# Mutating a minibinder against a DinB-like protein

The starting design was a 66-residue, three-helix minibinder set against a DinB-like domain-containing protein from Actinomycetes. All structures and binding effects here were computed rather than measured, and could be mistaken.

Target: MRAVHVLRSQWQQSAERLERRLDGLSDDEYFWEPAPGGWNVYLDPERGGWSYPYEFAPDPAPVTTIAWRLVHIAADNRIYWEHAFGPGERNFADLTVPSTAGAAIDSWTRSRESVTEWIEHATDGDLDEQRPSHLGGTRSAGAVLQILIDEQIHHGAEIALLRDLHRWTRTSQ

Starting design: MDELFEKAVERLSSKSGMSKEEARAIVEYVEDFVDEKIREVKAGKITEAEFFDAVFDKILLEMHRI

Here is the predicted structure of the unmutated complex.
Amino acid sequence: MRAVHVLRSQWQQSAERLERRLDGLSDDEYFWEPAPGGWNVYLDPERGGWSYPYEFAPDPAPVTTIAWRLVHIAADNRIYWEHAFGPGERNFADLTVPSTAGAAIDSWTRSRESVTEWIEHATDGDLDEQRPSHLGGTRSAGAVLQILIDEQIHHGAEIALLRDLHRWTRTSQ
Amino acid sequence: MDELFEKAVERLSSKSGMSKEEARAIVEYVEDFVDEKIREVKAGKITEAEFFDAVFDKILLEMHRI
């Protein structure tokens, strides 16, 4: 099995899994805070739009909302991709933060398009090419894909769990 | 402090858009790793380019713990 076939397969399968878990997601679910003090999305008056918190290496690790996780993976797709293969001019703070479940799912779906187009035509040799990073330094194109797939699976599983917990909380009242 | 350490702080700040104070805190969080890589550069084991690649990969791994 060639490495590019594995990455292509995992890129697609992880998205299909999350799509099924997002089916019918409501705004109530999107914003649901399972615990106080967690990370959510919010309207920021100074910015004139929606935003979300981030801290490097928080201790303890935060509980988050579905909104936070879904916005995060869509932003990863855009920022990692745009620095590796595009002009690399934007950072996370430059991205629009969706304020509804429907808009967030649409944004996530669209954030995948350039990566999907690239991996569909990539070869193993293309995976070895060094690409720029939004943090500084370089990494192979294959490593960029591995990061995006890993983030997709990781946060996608947390989104699914949060949705199950929301349902449980409502049915146990 | 070492010139390479300060270069890592500056590159992280300018590339990511975070403040220099915030970037310094992040590089300091992984300073044992950074110091090890500085020693490798001085010993001729890796280039400066490889140093930055390694340091920023380490920072990224720490970012992805959440």
């Amino acid at each position: 099995m060639r490495a590019v076939h594995v990455l292509r397969s995992q890129w697609q399968q992880s998205a299909e899994r999350l799509e099924r878990r997002l089916d019918g997601l409501s705004d109530d679910e999107y914003f649901w805070e399972p615990a106080p003090g967690g990370w959510n999305v919010y309207l920021d008056p100074e910015r004139g739009g929606w935003s979300y918190p981030y801290e490097f290496a928080p201790d303890p690790a935060p509980v988050t909302t579905i909104a936070w996780r879904l916005v995060h993976i869509a932003a990863d797709n855009r920022i990692y991709w745009e620095h590796a293969f595009g002009p690399g001019e934007r950072n996370f703070a430059d991205l629009t933060v969706p304020s509804t479940a429907g808009a967030a799912i649409d944004s996530w779906t669209r954030s995948r398009e350039s990566v999907t187009e690239w991996i569909e035509h990539a070869t193993d040799g293309d995976l070895d090419e060094q690409r720029p990073s939004h943090l500084g330094g370089t990494r192979s194109a294959g490593a960029v894909l591995q990061i995006l797939i890993d983030e997709q699976i990781h946060h996608g599983a947390e989104i699914a769990l949060l949705r199950d917990l929301h349902r449980w909380t409502r049915t146990s009242q | 402090m070492d010139e390479l350490f300060e270069k890592a702080v500056e590159r992280l700040s300018s590339k990511s858009g975070m403040s220099k104070e915030e970037a310094r805190a992040i590089v300091e969080y992984v300073e044992d790793f950074v110091d090890e890589k500085i020693r490798e550069v001085k010993a001729g084991k890796i280039t400066e380019a490889e140093f930055f690649d390694a340091v920023f990969d380490k920072i990224l791994l720490e970012m992805h713990r959440i």

Helix 3 made most of the contacts. Binder L60 lay against target Y80, L135 and I147, while binder D53, D57 and H64 formed polar bonds to target T138, R139 and Y80, respectively. Helix 1 met the target around L135, helices 2 and 3 shared the target's F56, and the binder's terminal I66 rested among target W39, Y54 and P58.

Each trial mutated the working design, the best binder so far, and was compared with it. Both chains have an F56, so target residues are labelled throughout.

## Trial 1

The I59L/M63V variant was predicted to leave the binder far less able to bind. In helix 3, I59 and M63 had packed against target F56, with M63 also reaching target L135. Short, branched valine may not span that gap, but the variant gave no reliable pose to inspect. I kept the starting design.

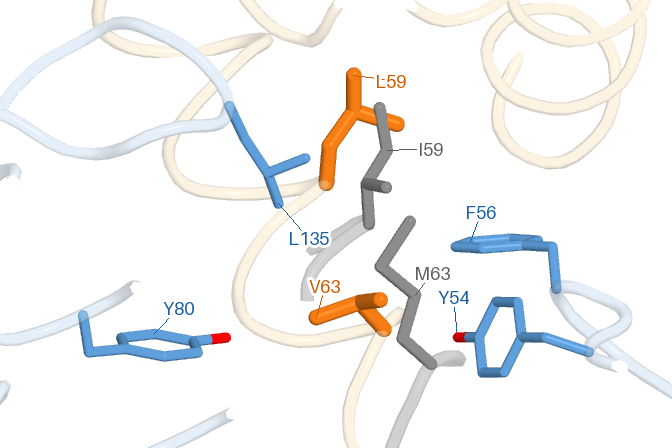
M63V and I59L near target Y54, F56, Y80 and L135, with old side chains gray, new ones orange and target residues blue. The close-ups each come from a single predicted structure, whose polar contacts are dashed; the text follows the consensus of the predictions, so the two can differ.

## Trial 2

Against the working design, G17S/Y29P/L60E lost on predicted binding and was dropped. Loop residue S17 hydrogen-bonded to target N91. E60 traded target I147 for a hydrogen bond to target Y80 and a salt bridge to target R139, while D57 lost its own bridge. P29 kept target F56 but lost target A57, and proline may have strained helix 2.

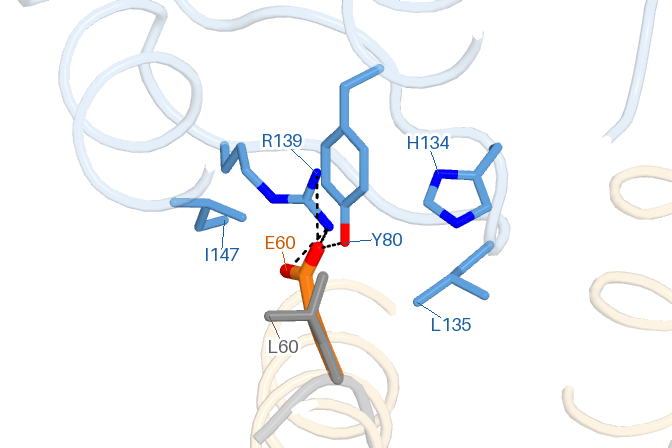
L60E with target Y80, L135, R139 and I147.

## Trial 3

The modelled interaction of I26L/I66N lost strength, so neither mutation stayed. L26 in helix 2 still touched target F56. N66, however, gave up packing on target W39, Y54 and P58, plus a backbone hydrogen bond to target H154. A polar amide probably suited this greasy patch poorly.

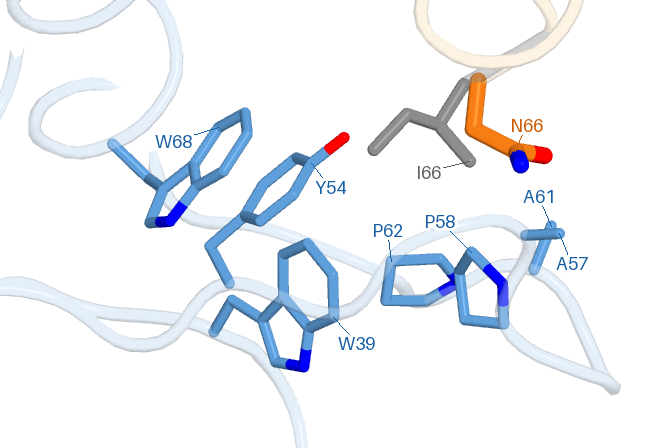
I66N with target W39, Y54, P58 and A61.

## Trial 4

With M1P/K15H/L60D, the binder was predicted to hold the target more firmly, and this became the working design. Position 1 had no stable contact either way. H15 in helix 1 kept target L135 and G136 but lost target N91 and H134. D60 left target I147, hydrogen-bonded to target Y80 and paired with target R139. A carboxylate suits that tyrosine and arginine, though its contribution was not isolated.

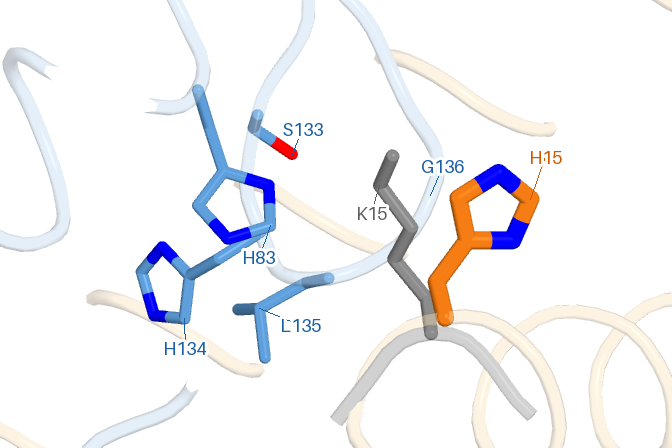
K15H with target H134, L135 and G136.

## Trial 5

The F56Q/D60I substitutions reduced predicted affinity and were set aside. In helix 3, binder F56 had covered target L135 and G136; Q56 added hydrogen bonds to target S133 and the backbone of target G137 and T138. I60 merely packed against target Y80, L135 and R139. The new bonds apparently did not repay losing the ring and the acid.

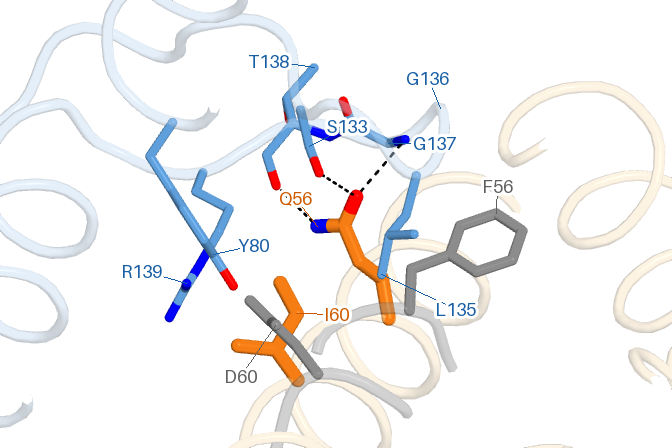
D60I and F56Q with target Y80, S133, L135, T138 and R139.

## Trial 6

I called L12K/D60E a heavy loser for predicted binding and discarded it. E60 preserved the polar bonds to target Y80 and R139. In helix 1, K12 only grazed target L135, where leucine had packed, and neighboring R11 and H15 also lost contacts. A charge at this hydrophobic spot may have loosened the helix's hold.

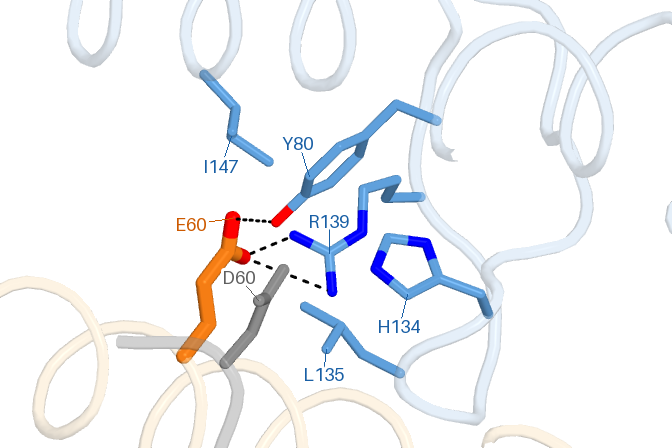
D60E with target Y80, L135, R139 and I147.

## Trial 7

The F56N/E62K/I66V variant was expected to bind far less well and was not kept. Binder N56 hydrogen-bonded to the backbone of target L135 but left target G136. K62 in helix 3 still touched target F56, and V66 lost target Y54. Smaller side chains at 56 and 66 probably buried less surface, though the charge reversal could also have mattered.

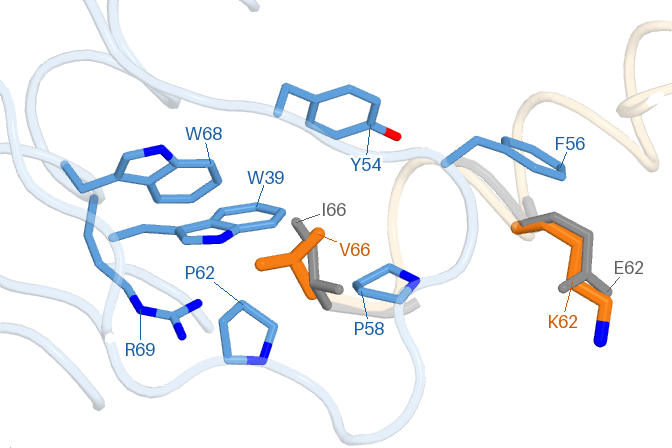
I66V and E62K with target W39, Y54, F56 and P58.

## Trial 8

On computed binding, H15Q/D53E/D60E lost badly to the working design, which stayed. Q15 and E60 reproduced their predecessors' contacts. D53 in helix 3 had hydrogen-bonded to both the side chain and backbone of target T138, whereas E53 made no lasting contact. The extra methylene probably put the carboxylate out of register.

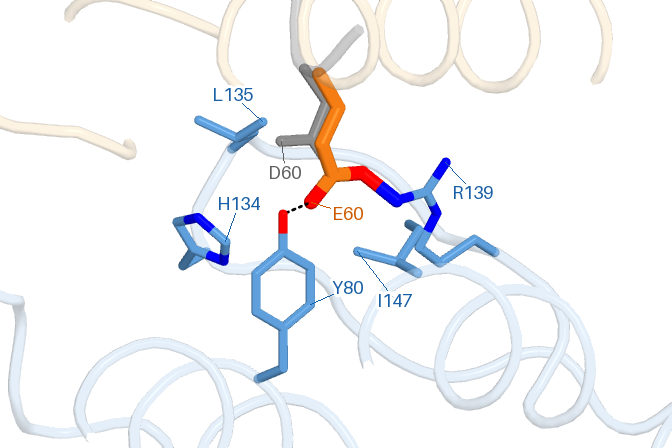
D60E with target Y80, L135 and R139.

## Trial 9

The computed interaction of D53E/D60L/H64W was much weaker, and I moved on without it. E53 touched target T138 without hydrogen bonding. L60 lost the bonds to target Y80 and R139, and W64 exchanged hydrogen bonds to target Y80 and E151 for packing on target I147. Stripping these polar anchors from helix 3 plausibly explained the drop.

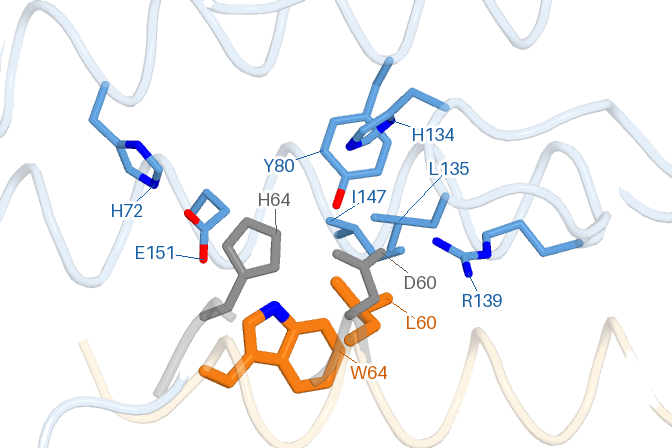
D60L and H64W with target Y80, R139, I147 and E151.

## Trial 10

With L12M/D60E, the modelled binder held the target about as firmly, and the working design stood. M12 packed on target L135 as leucine had. E60 lost that residue but stayed bonded to target Y80 and R139. Both mutations conserved the side chain's chemistry, which fit the tie.

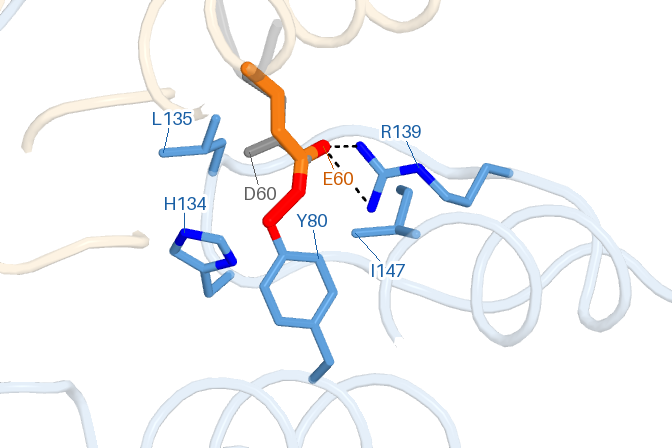
D60E with target Y80, L135 and R139.

## Trial 11

The I26E/F33V substitutions in helix 2 enhanced predicted affinity and were carried forward. E26 lay against target F56 as isoleucine had, and position 33 had no stable target contact before or after. Elsewhere, S16 gained a backbone hydrogen bond with target H134, and I59 packed on target F56. The benefit may have been indirect, since the mutated residues' own contacts did not explain it.

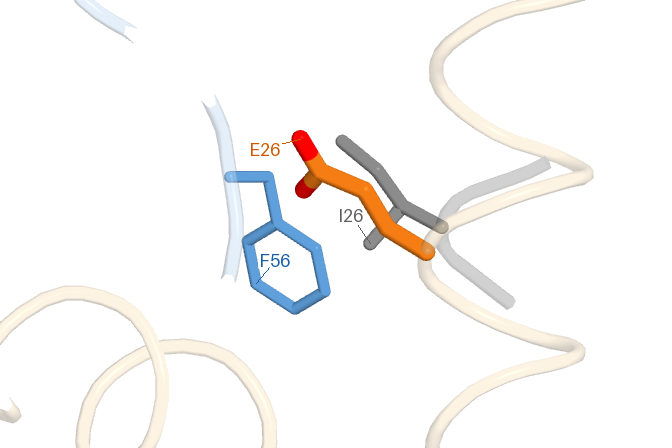
I26E with target F56.

## Trial 12

I called R11H/D57Q a loser for computed binding and left it out. R11 in helix 1 had hydrogen-bonded to the backbone of target G136, which the shorter histidine only brushed. Q57 swapped the salt bridge with target R139 for a hydrogen bond to the backbone of target T138. H15 and S16 also lost contacts, suggesting a looser helix 1.

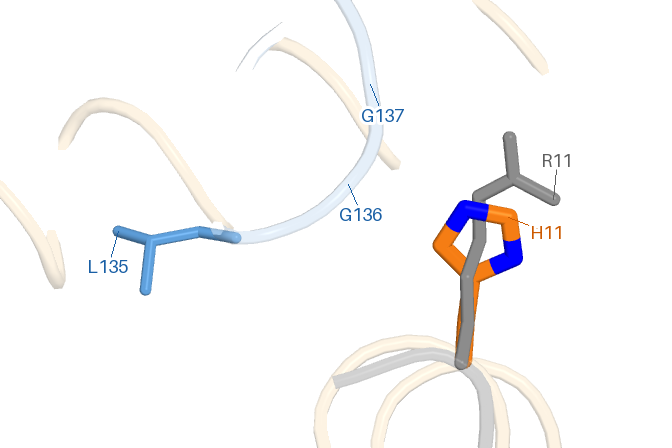
R11H with target L135, G136 and G137.

## Trial 13

The E26I/D60E variant was predicted to bind less well and was rejected. I26 still touched target F56 and E60 kept aspartate's partners, but D57 lost its salt bridge to target R139. That loss or the reversal at 26 might have been responsible; the trial could not separate them.

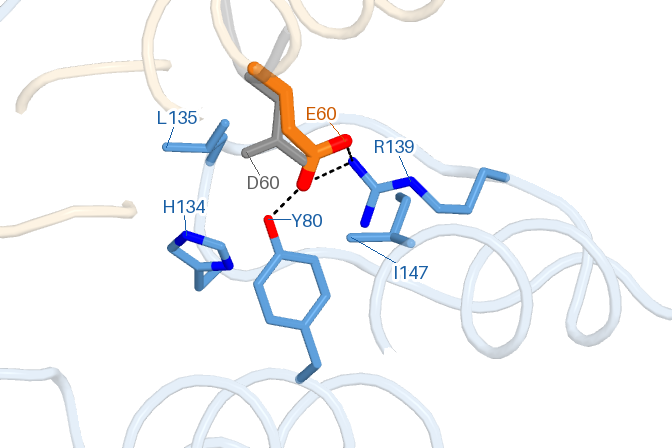
D60E with target Y80, L135 and R139.

## Trial 14

Against the working design, Y29I/F56Y lost on modelled binding and went no further. I29 still packed on target F56 and A57, and binder Y56 on target L135 and G136. These unchanged contacts offered no explanation, although the added hydroxyl found no hydrogen-bond partner on the target.

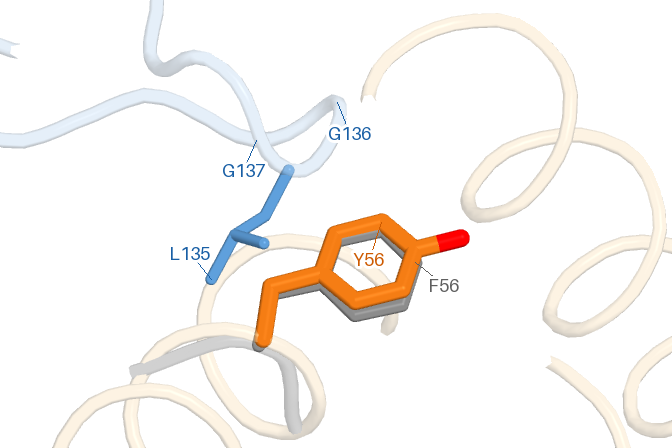
Binder F56Y with target L135, G136 and G137.

## Trial 15

The predicted interaction of D57M/I59S/D60S lost a great deal of strength, so the working design remained. The mutations removed both acids facing target R139 and the isoleucine against target F56. No trustworthy pose emerged, perhaps because helix 3 lost charge pairing and hydrophobic packing together.

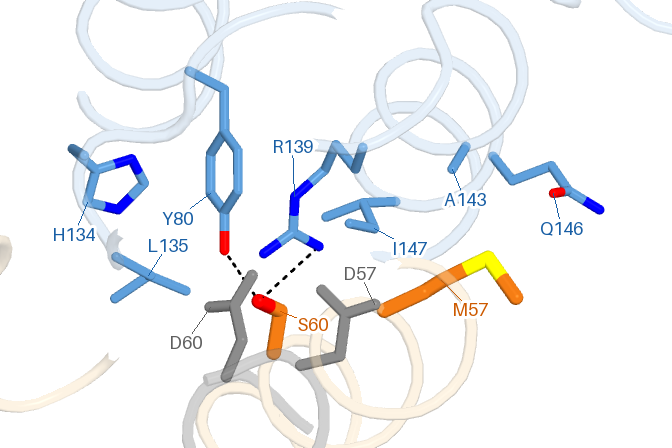
D60S and D57M near target Y80, L135 and R139.

## Trial 16

With E26S/D57K, the binder was expected to hold the target less firmly, and neither mutation was retained. S26 still touched target F56. K57 lost the salt bridge and found no stable partner, plausibly because target R139 repelled its positive charge.

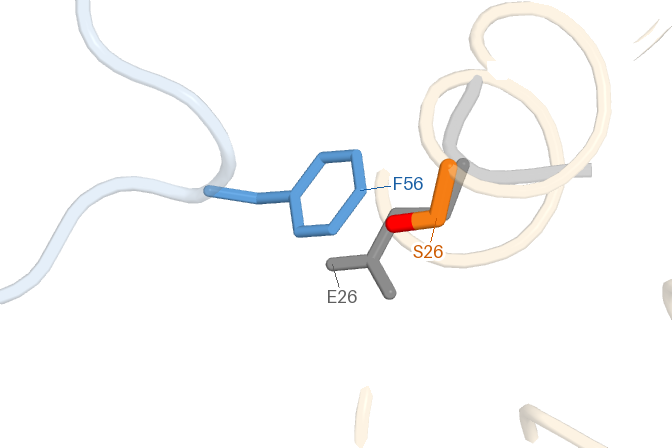
E26S with target F56.

## Trial 17

The E26S/F56L/E62D substitutions sharply reduced predicted affinity and were discarded. S26 and D62 stayed on target F56, and binder L56 on target L135 and G136. However, S16 lost its bond to target H134, and H64 stopped packing on target Y80. Three smaller side chains may have fitted less snugly against the same partners.

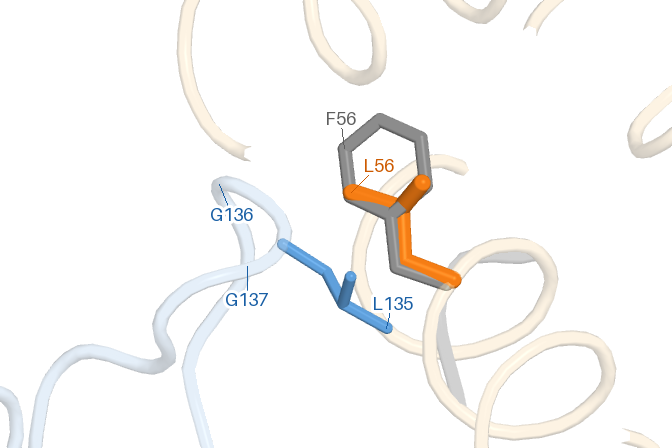
Binder F56L with target L135, G136 and G137.

## Trial 18

I called Y29H/F56L a loser for modelled binding and did not adopt it. H29 kept target F56 and A57, and binder L56 kept target L135 and G136, but the S16 bond to target H134 again disappeared. A flat phenyl ring may cover the exposed backbone at target G136 better than leucine does.

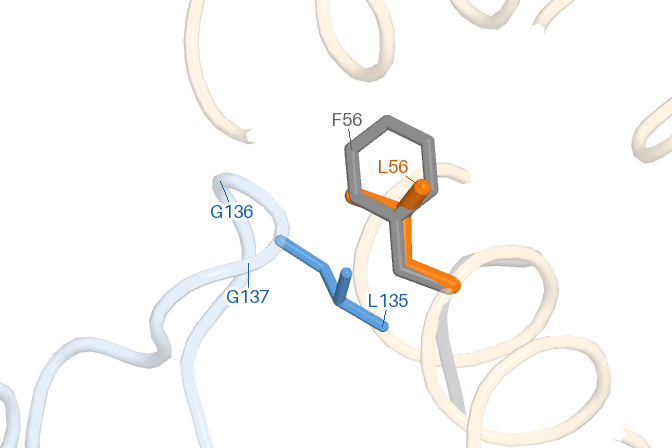
Binder F56L with target L135, G136 and G137.

## Trial 19

The D60E/E62I variant was predicted to leave the binder better able to bind, and it became the working design. E60 retained target Y80, L135 and R139, while I62 extended its packing from target F56 to target A57. This came despite D57 losing its salt bridge and H64 losing its hydrogen bond to target E151 and its packing on target Y80. Isoleucine on a hydrophobic loop seemed the likelier source of the gain, but it was never tested alone.

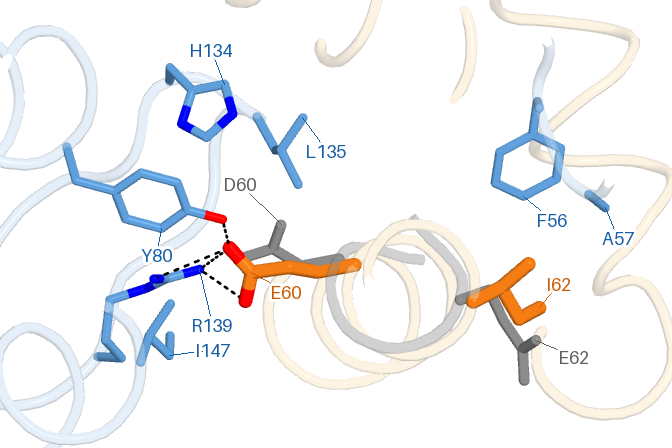
D60E and E62I with target F56, A57, Y80, L135 and R139.

## What the target wants

The design from trial 19 was the best overall, with a confidently modelled interface and far better predicted binding than the start. It carried M1P, K15H, I26E, F33V, L60E and E62I.

Final design: PDELFEKAVERLSSHSGMSKEEARAEVEYVEDVVDEKIREVKAGKITEAEFFDAVFDKIELIMHRI

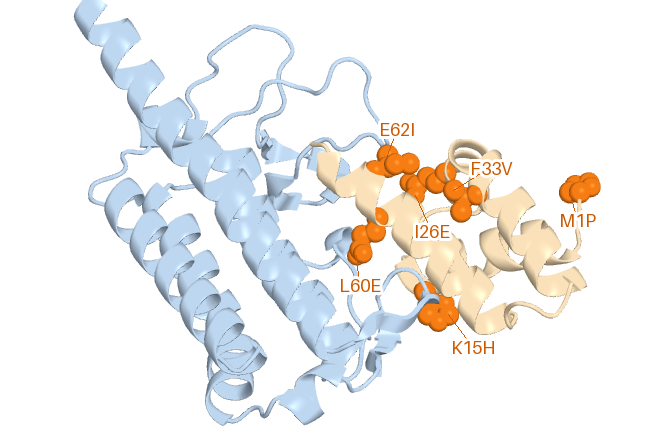
The final complex, with the target pale blue, the binder pale orange and side chains that differ from the start as orange spheres.

Every trial combined mutations, so preferences at single positions are inferences. The predictions favored an acid at binder position 60, aspartate or glutamate, linking target Y80 and R139. Around it, they favored the short D53 on target T138 and H64 bonded to target Y80. Binder D57 remained, though its salt bridge appeared dispensable.

Around target L135 and G136, the models favored phenylalanine at binder 56, leucine or methionine at 12, and the reach of arginine at 11. Over target F56 and A57, they favored binder Y29, I59, I62 and M63, with glutamate at 26 for reasons that stayed unclear. At binder 66, isoleucine suited the aromatic and proline-rich patch around target W39, Y54 and P58.

The predictions argued against lysine at binder 12 or 57, a longer acid at 53, proline at 29, smaller or polar replacements at 56 and 66, and removing the acid at 60. Extra hydrogen bonds did not by themselves improve predicted binding when packing or charge pairing was given up alongside them.